# A nanobody against a Veillonella DUF1292 protein

The target is a DUF1292 domain-containing protein from Veillonella.

Target sequence: MATDAILDFYDALDFEIIDFDGYDTLFVELLDDGTYATVSDDDGHMPDTLDTPIVFNVYDDTDSFQWSVSLNDSHQLQALLEEHTSTEDFLNALQMIRTENIENYQ

Starting nanobody, numbered sequentially along the chain: EVQLVESGGGLVQPGRSLTLSCAASGFTGSINGAGWYRQAPGKQRELVAAIVGTETRYADSVKGRFTISRDNAKNSIYLQMNSLRPEDTALYYCAADIYDGGARYYWGQGTQVTVSS

Every structure and effect described here is computed rather than measured.

## Round 1: Gly102Thr/Arg104Asn

With Gly102Thr/Arg104Asn in the binder's CDR3 loop, the modelled interface deteriorates. In the parent, the best design so far, Gly102 grazes the target loop from Asp42 to Gly44, and Arg104 forms a salt bridge with target Asp43. The variant has no reliable pose. Losing the positive charge beside this acidic loop is a plausible cost, although the branched threonine may also fit poorly. The starting design remains the parent.

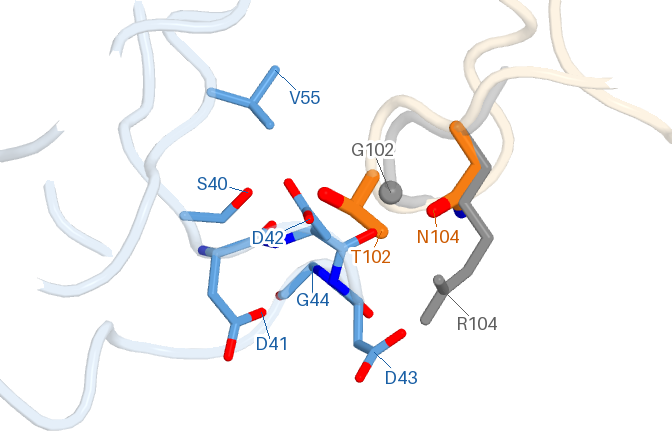
Gly102Thr/Arg104Asn laid onto the parent's pose, with old side chains gray, new ones orange and target residues, including Asp42, Asp43 and Gly44, blue. Only one of the repeated predictions is pictured each time, with dashes for its possible hydrogen bonds; the text follows the consensus of the predictions, so the two can differ.

## Round 2: Tyr99Trp

Tyr99Trp, also in CDR3, leaves predicted binding about the same. The tyrosine rests against target Asn57 and Phe65 and hydrogen-bonds to Tyr59. Tryptophan keeps the packing and reaches target Val55 but loses the hydrogen bond, while binder Arg104 gains one to the backbone of target Asp42. These changes appear to cancel, and the mutation is not kept.

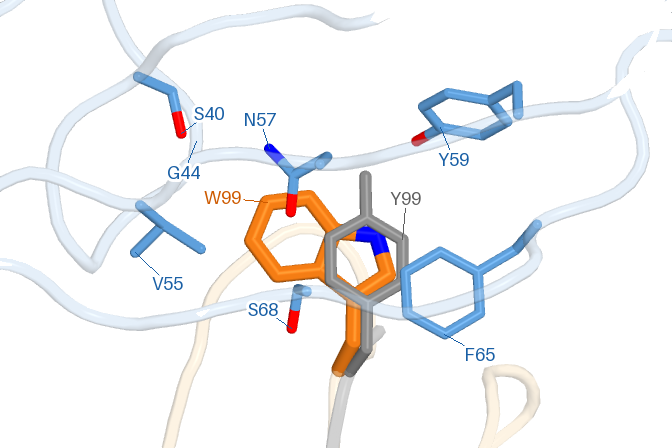
Tyr99Trp with target Val55, Asn57, Tyr59 and Phe65.

## Round 3: Gly33Leu/Asp97Ser

Gly33Leu/Asp97Ser, which changes CDR1 and CDR3 together, is predicted to bind worse. Both original residues only brush Ile102, on a target helix, and the variant cannot be placed with confidence. Leucine may need more room than the glycine site offers, but its effect cannot be separated from that of the serine.

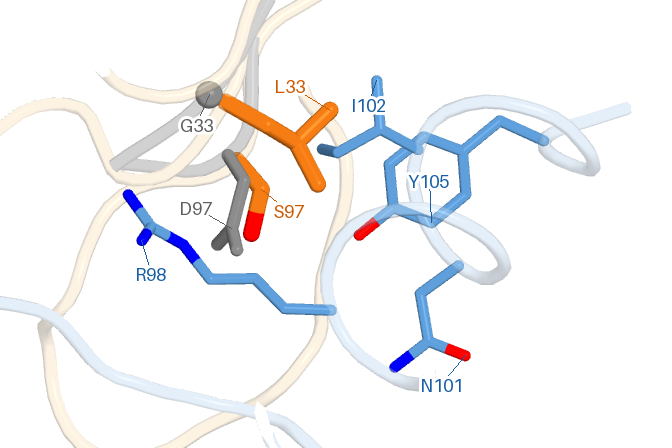
Gly33Leu/Asp97Ser overlaid on the parent's pose, near target Arg98, Ile102 and Tyr105.

## Round 4: Gly33Phe/Gly102Arg

The calculation strongly disfavors Gly33Phe/Gly102Arg. The parent's glycines lie at the edge of contact, Gly33 with target Ile102 and Gly102 with the acidic loop. No dependable pose emerges for the variant. Arginine might seem suited to nearby aspartates, yet either large side chain could crowd the interface or disturb a backbone shape that glycine permits.

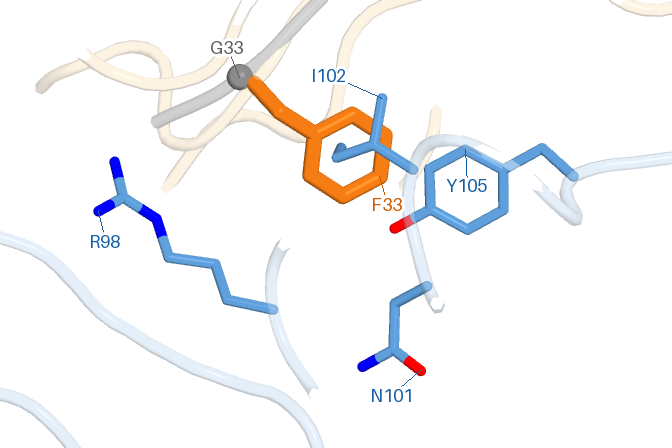
Gly33Phe laid onto the parent's pose beside target Arg98, Asn101, Ile102 and Tyr105.

## Round 5: Asn32Ser

Asn32Ser, in CDR1, is expected to hurt binding severely. Binder Asn32 lies against Ser68 on a target strand, hydrogen-bonding to its backbone and side chain. It also bonds to target Arg98 through both its own side chain and its backbone. Serine is still polar, but it is probably too short to link strand and helix in this way, and the complex is no longer confidently modelled.

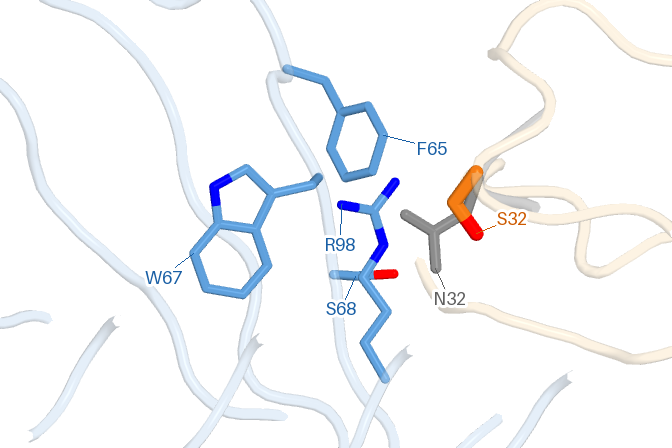
Asn32Ser superimposed on the parent's pose, with target Phe65, Trp67, Ser68 and Arg98.

## Round 6: Tyr99Met

The Tyr99Met variant is predicted to bind more weakly. Methionine has neither the flat ring that meets target Asn57 and Phe65 nor the hydroxyl that bonds to Tyr59, and its own contacts are uncertain. Since tryptophan gives up that hydrogen bond at no net cost, the aromatic ring seems the more important loss.

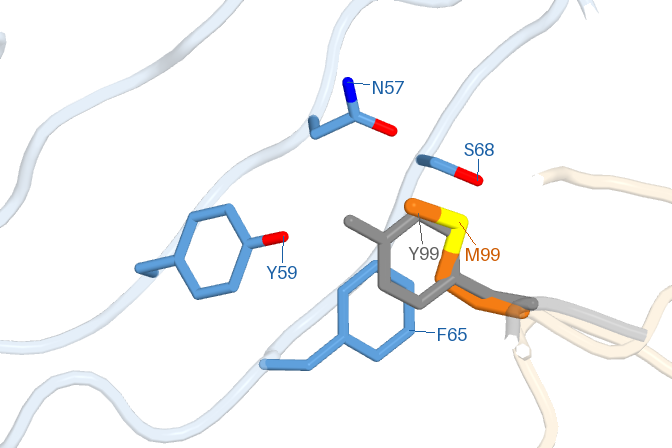
Tyr99Met with target Asn57, Tyr59 and Phe65.

## Round 7: Asn32Asp/Tyr105Phe

The modelled interface deteriorates sharply with Asn32Asp/Tyr105Phe. In the parent, Asn32 bonds to target Ser68 and Arg98, while the binder's Tyr105, in CDR3, lies against the target's Ile102 and Tyr105. The variant lacks a trustworthy pose. Phenylalanine preserves the ring, so suspicion falls on the already sensitive position 32, though this pair alone cannot settle the matter.

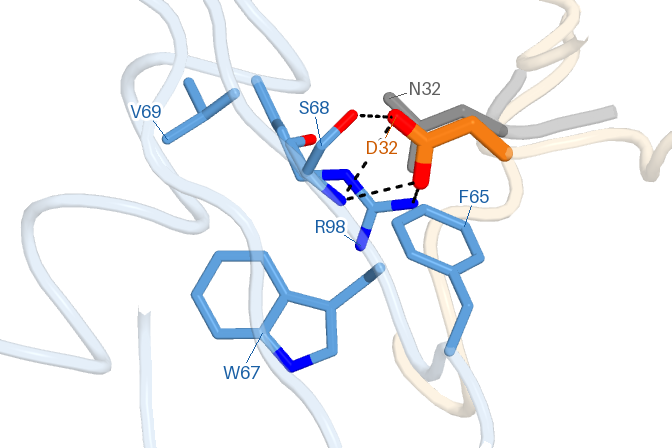
Asn32Asp with target Trp67, Ser68, Val69 and Arg98.

## Round 8: Gly101Asn/Tyr105Phe

Gly101Asn/Tyr105Phe, a pair within CDR3, is favored by the calculation and becomes the new parent. Asn101, like the glycine before it, only skims target Asp43 and Gly44. Phe105 retains the packing against target Ile102 and Tyr105, so the hydroxyl appears dispensable there.

The new contacts arise elsewhere: binder Val52 now meets target Thr99, and binder Arg104 leans on target Asp42. The binder may settle a little differently, but the contacts at the mutated sites do not explain the gain, and neither mutation can be credited alone.

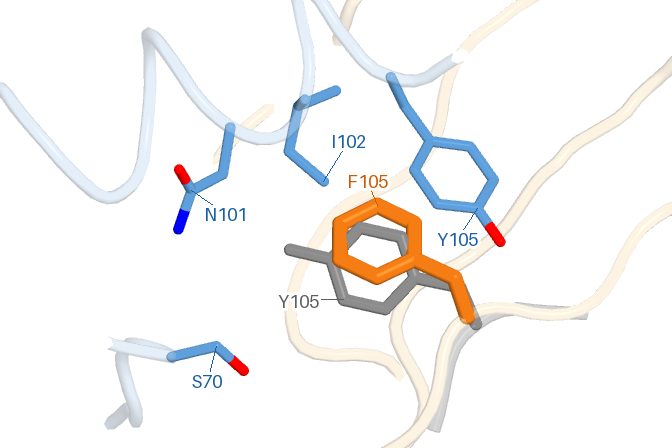
Binder Tyr105Phe with target Ser70, Asn101, Ile102 and Tyr105.

## Round 9: Asn32Asp/Tyr99Asp

Against the new parent, Asn32Asp/Tyr99Asp is predicted to bind far worse. It replaces both the amide that bonds to target Ser68 and Arg98 and the ring that covers target Asn57 and Phe65, leaving no credible pose. Carboxylates are costly to remove from water, and either could be unwelcome against this part of the target.

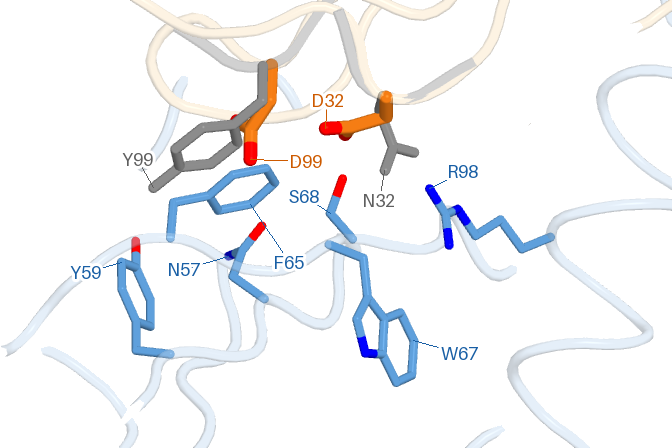
Asn32Asp/Tyr99Asp laid onto the parent's pose, with target Asn57, Tyr59, Phe65, Ser68 and Arg98.

## Round 10: Asn32Asp

Asn32Asp on its own is strongly disfavored by the calculation. Aspartate is nearly the same shape as asparagine and could in principle pair with target Arg98, yet the binder's placement becomes uncertain. A likely reason is that the site needs the amide as a hydrogen-bond donor to the backbone of target Ser68, a role a carboxylate cannot fill. This mutation could by itself account for the losses in rounds 7 and 9.

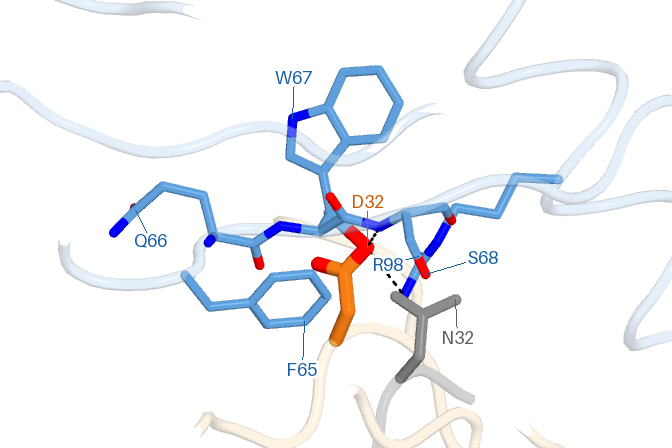
Asn32Asp beside target Phe65, Gln66, Trp67, Ser68 and Arg98.

## Round 11: Ala103Leu

With Ala103Leu in CDR3, the modelled interface improves greatly. Alanine makes a backbone-to-backbone hydrogen bond with target Asp42 and touches Val55. Leucine keeps both interactions and extends to Ser68 and Val69 on a target strand. The longer aliphatic chain probably buries a partly hydrophobic surface that a methyl group leaves uncovered.

Elsewhere, binder Asp97 comes to rest against target Ile102, while binder Asn32 loses its bond to the side chain of target Ser68 but keeps the one to its backbone. The mutation joins Gly101Asn/Tyr105Phe in the parent.

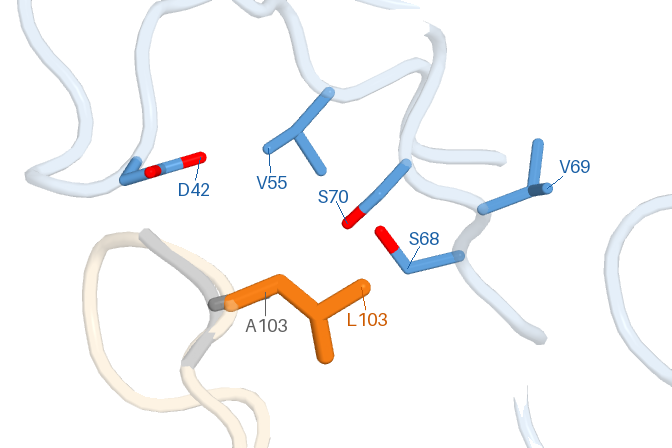
Ala103Leu with target Asp42, Val55, Ser68 and Val69.

## Round 12: Asn32Leu/Arg104Gly

Asn32Leu/Arg104Gly is predicted to bind much more weakly. Leucine cannot reproduce the side-chain hydrogen bonds of Asn32 to target Arg98 and the Ser68 backbone, and glycine cannot form the salt bridge with target Asp43. Both losses may contribute, but their shares are unknown and the variant has no well-defined pose.

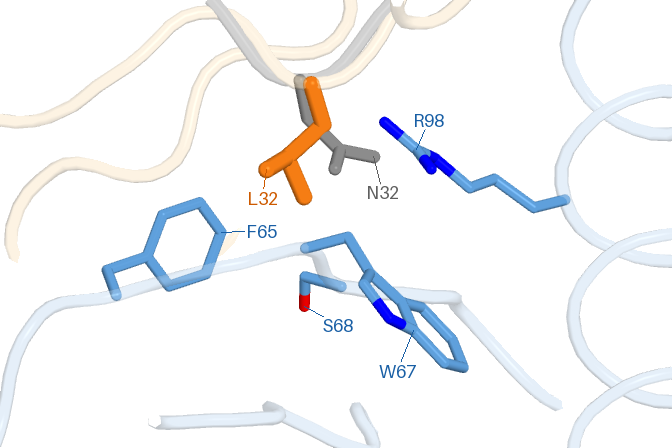
Asn32Leu overlaid on the parent's pose, near target Phe65, Ser68 and Arg98.

## Round 13: Ala34Phe/Gly35Tyr

Ala34Phe/Gly35Tyr, at the end of CDR1, is expected to hurt greatly. The parent's small residues make only glancing contact with target Ile102, and the variant cannot be positioned reliably. Light contact need not mean spare room: the rings may collide with the target helix or disrupt the nanobody's own packing.

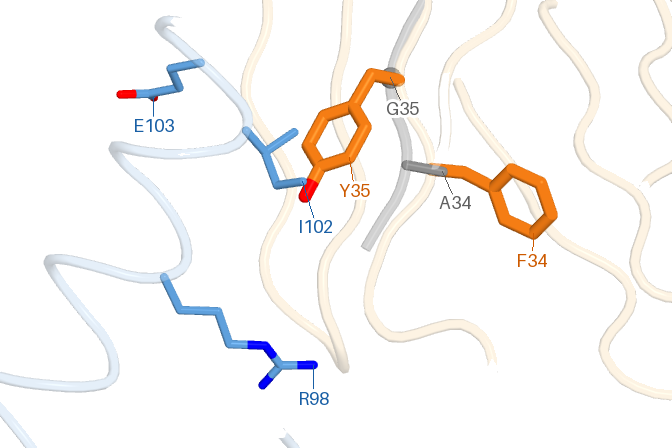
Ala34Phe/Gly35Tyr laid onto the parent's pose, with target Arg98, Ile102 and Glu103.

## Round 14: Asn32Tyr/Phe105Tyr

Predicted binding is far worse with Asn32Tyr/Phe105Tyr, and no convincing pose remains. Tyrosine at binder position 105 already fits against target Ile102 and Tyr105 in the starting design, so its return seems unlikely to explain the whole loss. The more probable cause is a bulky ring replacing the compact amide between target Ser68 and Arg98.

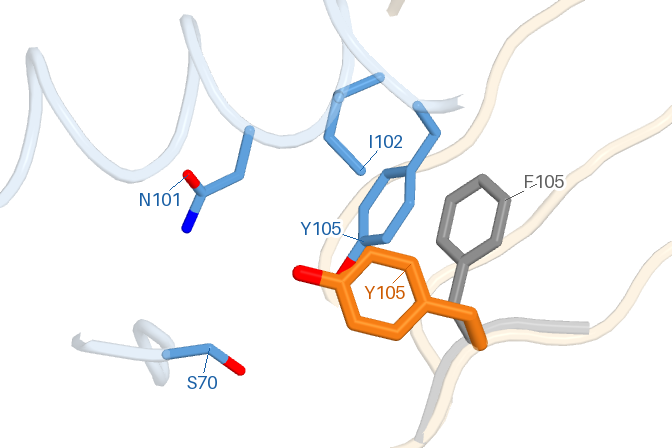
Binder Phe105Tyr superimposed on the parent's pose, beside target Asn101, Ile102 and Tyr105.

## Round 15: Arg104Asp

The calculation disfavors Arg104Asp. The salt bridge from CDR3 to target Asp43 gives way to a close approach of negative charges. Binder Tyr99 gains packing against target Tyr59, evidently too little to compensate. The result suggests a preference for positive charge here, consistent with the paired mutations that remove this arginine in rounds 1 and 12.

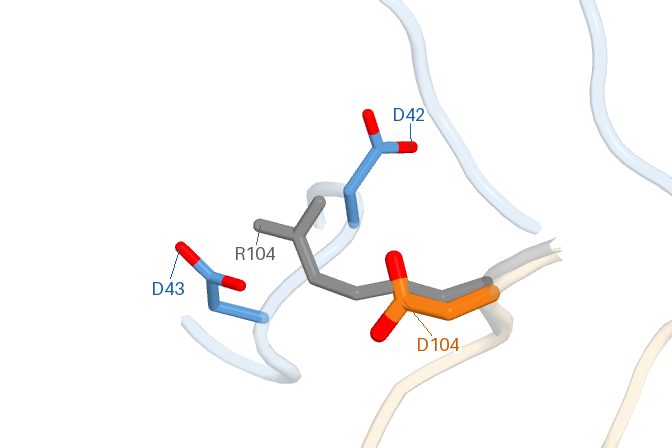
Arg104Asp with target Asp42 and Asp43.

## Round 16: Val52His

Val52His, in CDR2, makes the modelled interface deteriorate severely. Valine nestles against Arg98, Thr99 and Ile102 on the target helix. Histidine is larger and more polar and probably cannot occupy the same space, although the variant's pose is too uncertain to show this directly.

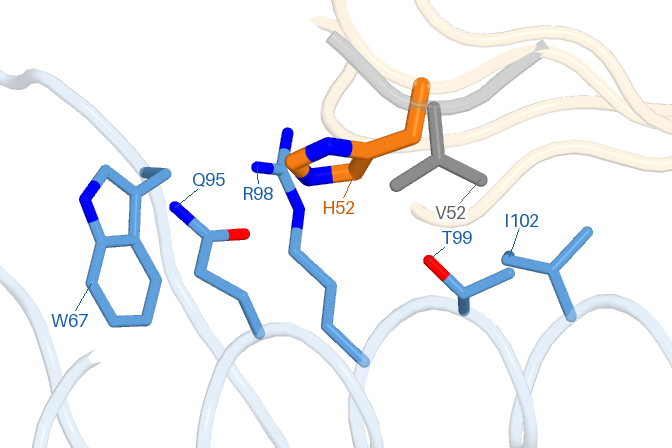
Val52His laid onto the parent's pose, with target Arg98, Thr99 and Ile102.

## Round 17: Asn101Arg/Leu103Asn

The CDR3 pair Asn101Arg/Leu103Asn is predicted to bind worse. In the current parent, Asn101 has a backbone-to-backbone hydrogen bond with target Gly44; arginine loses it and lies against target Tyr23 instead. Asn103 keeps the backbone bond to target Asp42 and the contact with Val55, but exchanges leucine's packing against Ser68 and Val69 for a hydrogen bond to Ser68. Binder Asn32 also regains its bond to that serine's side chain.

The added polar contacts apparently do not repay what is lost, though either mutation could be responsible. The parent is retained.

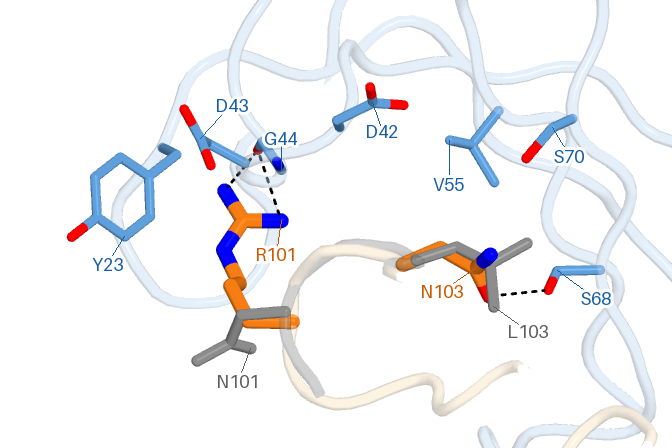
Asn101Arg/Leu103Asn with target Tyr23, Asp42, Gly44, Val55 and Ser68.

## The resulting design and the target's preferences

The best design in the series carries Gly101Asn/Ala103Leu/Tyr105Phe. It is predicted to bind far better than the starting nanobody, and its interface is modelled with moderate confidence.

Final sequence: EVQLVESGGGLVQPGRSLTLSCAASGFTGSINGAGWYRQAPGKQRELVAAIVGTETRYADSVKGRFTISRDNAKNSIYLQMNSLRPEDTALYYCAADIYDNGLRFYWGQGTQVTVSS

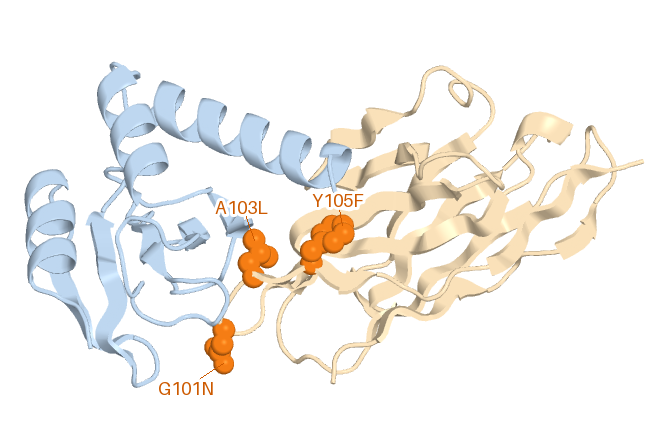
The whole final complex, with the target pale blue, the binder pale orange and the side chains that differ from the start as orange spheres.

Against the target's strands, the predictions favor asparagine at binder position 32, linking the backbone of target Ser68 to Arg98 on the helix. They favor leucine at binder position 103, covering target Val55, Ser68 and Val69, and an aromatic ring, tyrosine or tryptophan, at binder position 99 against target Asn57 and Phe65. At the acidic loop they favor binder Arg104 opposite target Asp43, supported by CDR3 backbone bonds to target Asp42 and Gly44.

Along the target helix, the preferred binder has a compact, nonpolar Val52 and a ring at position 105, where phenylalanine is favored in combination with Asn101. Binder Tyr37, Leu47, Arg57 and Trp107 also engage the helix and the residues beyond it, with Arg57 forming a salt bridge to target Glu103, but these positions are untested.

The predictions argue against replacing binder Asn32, even conservatively, removing the ring at 99, or placing a negative charge at 104 or histidine at 52. They also disfavor added bulk at binder positions 33 to 35 and 102 and a polar substitute for Leu103, though that evidence comes only from paired mutations.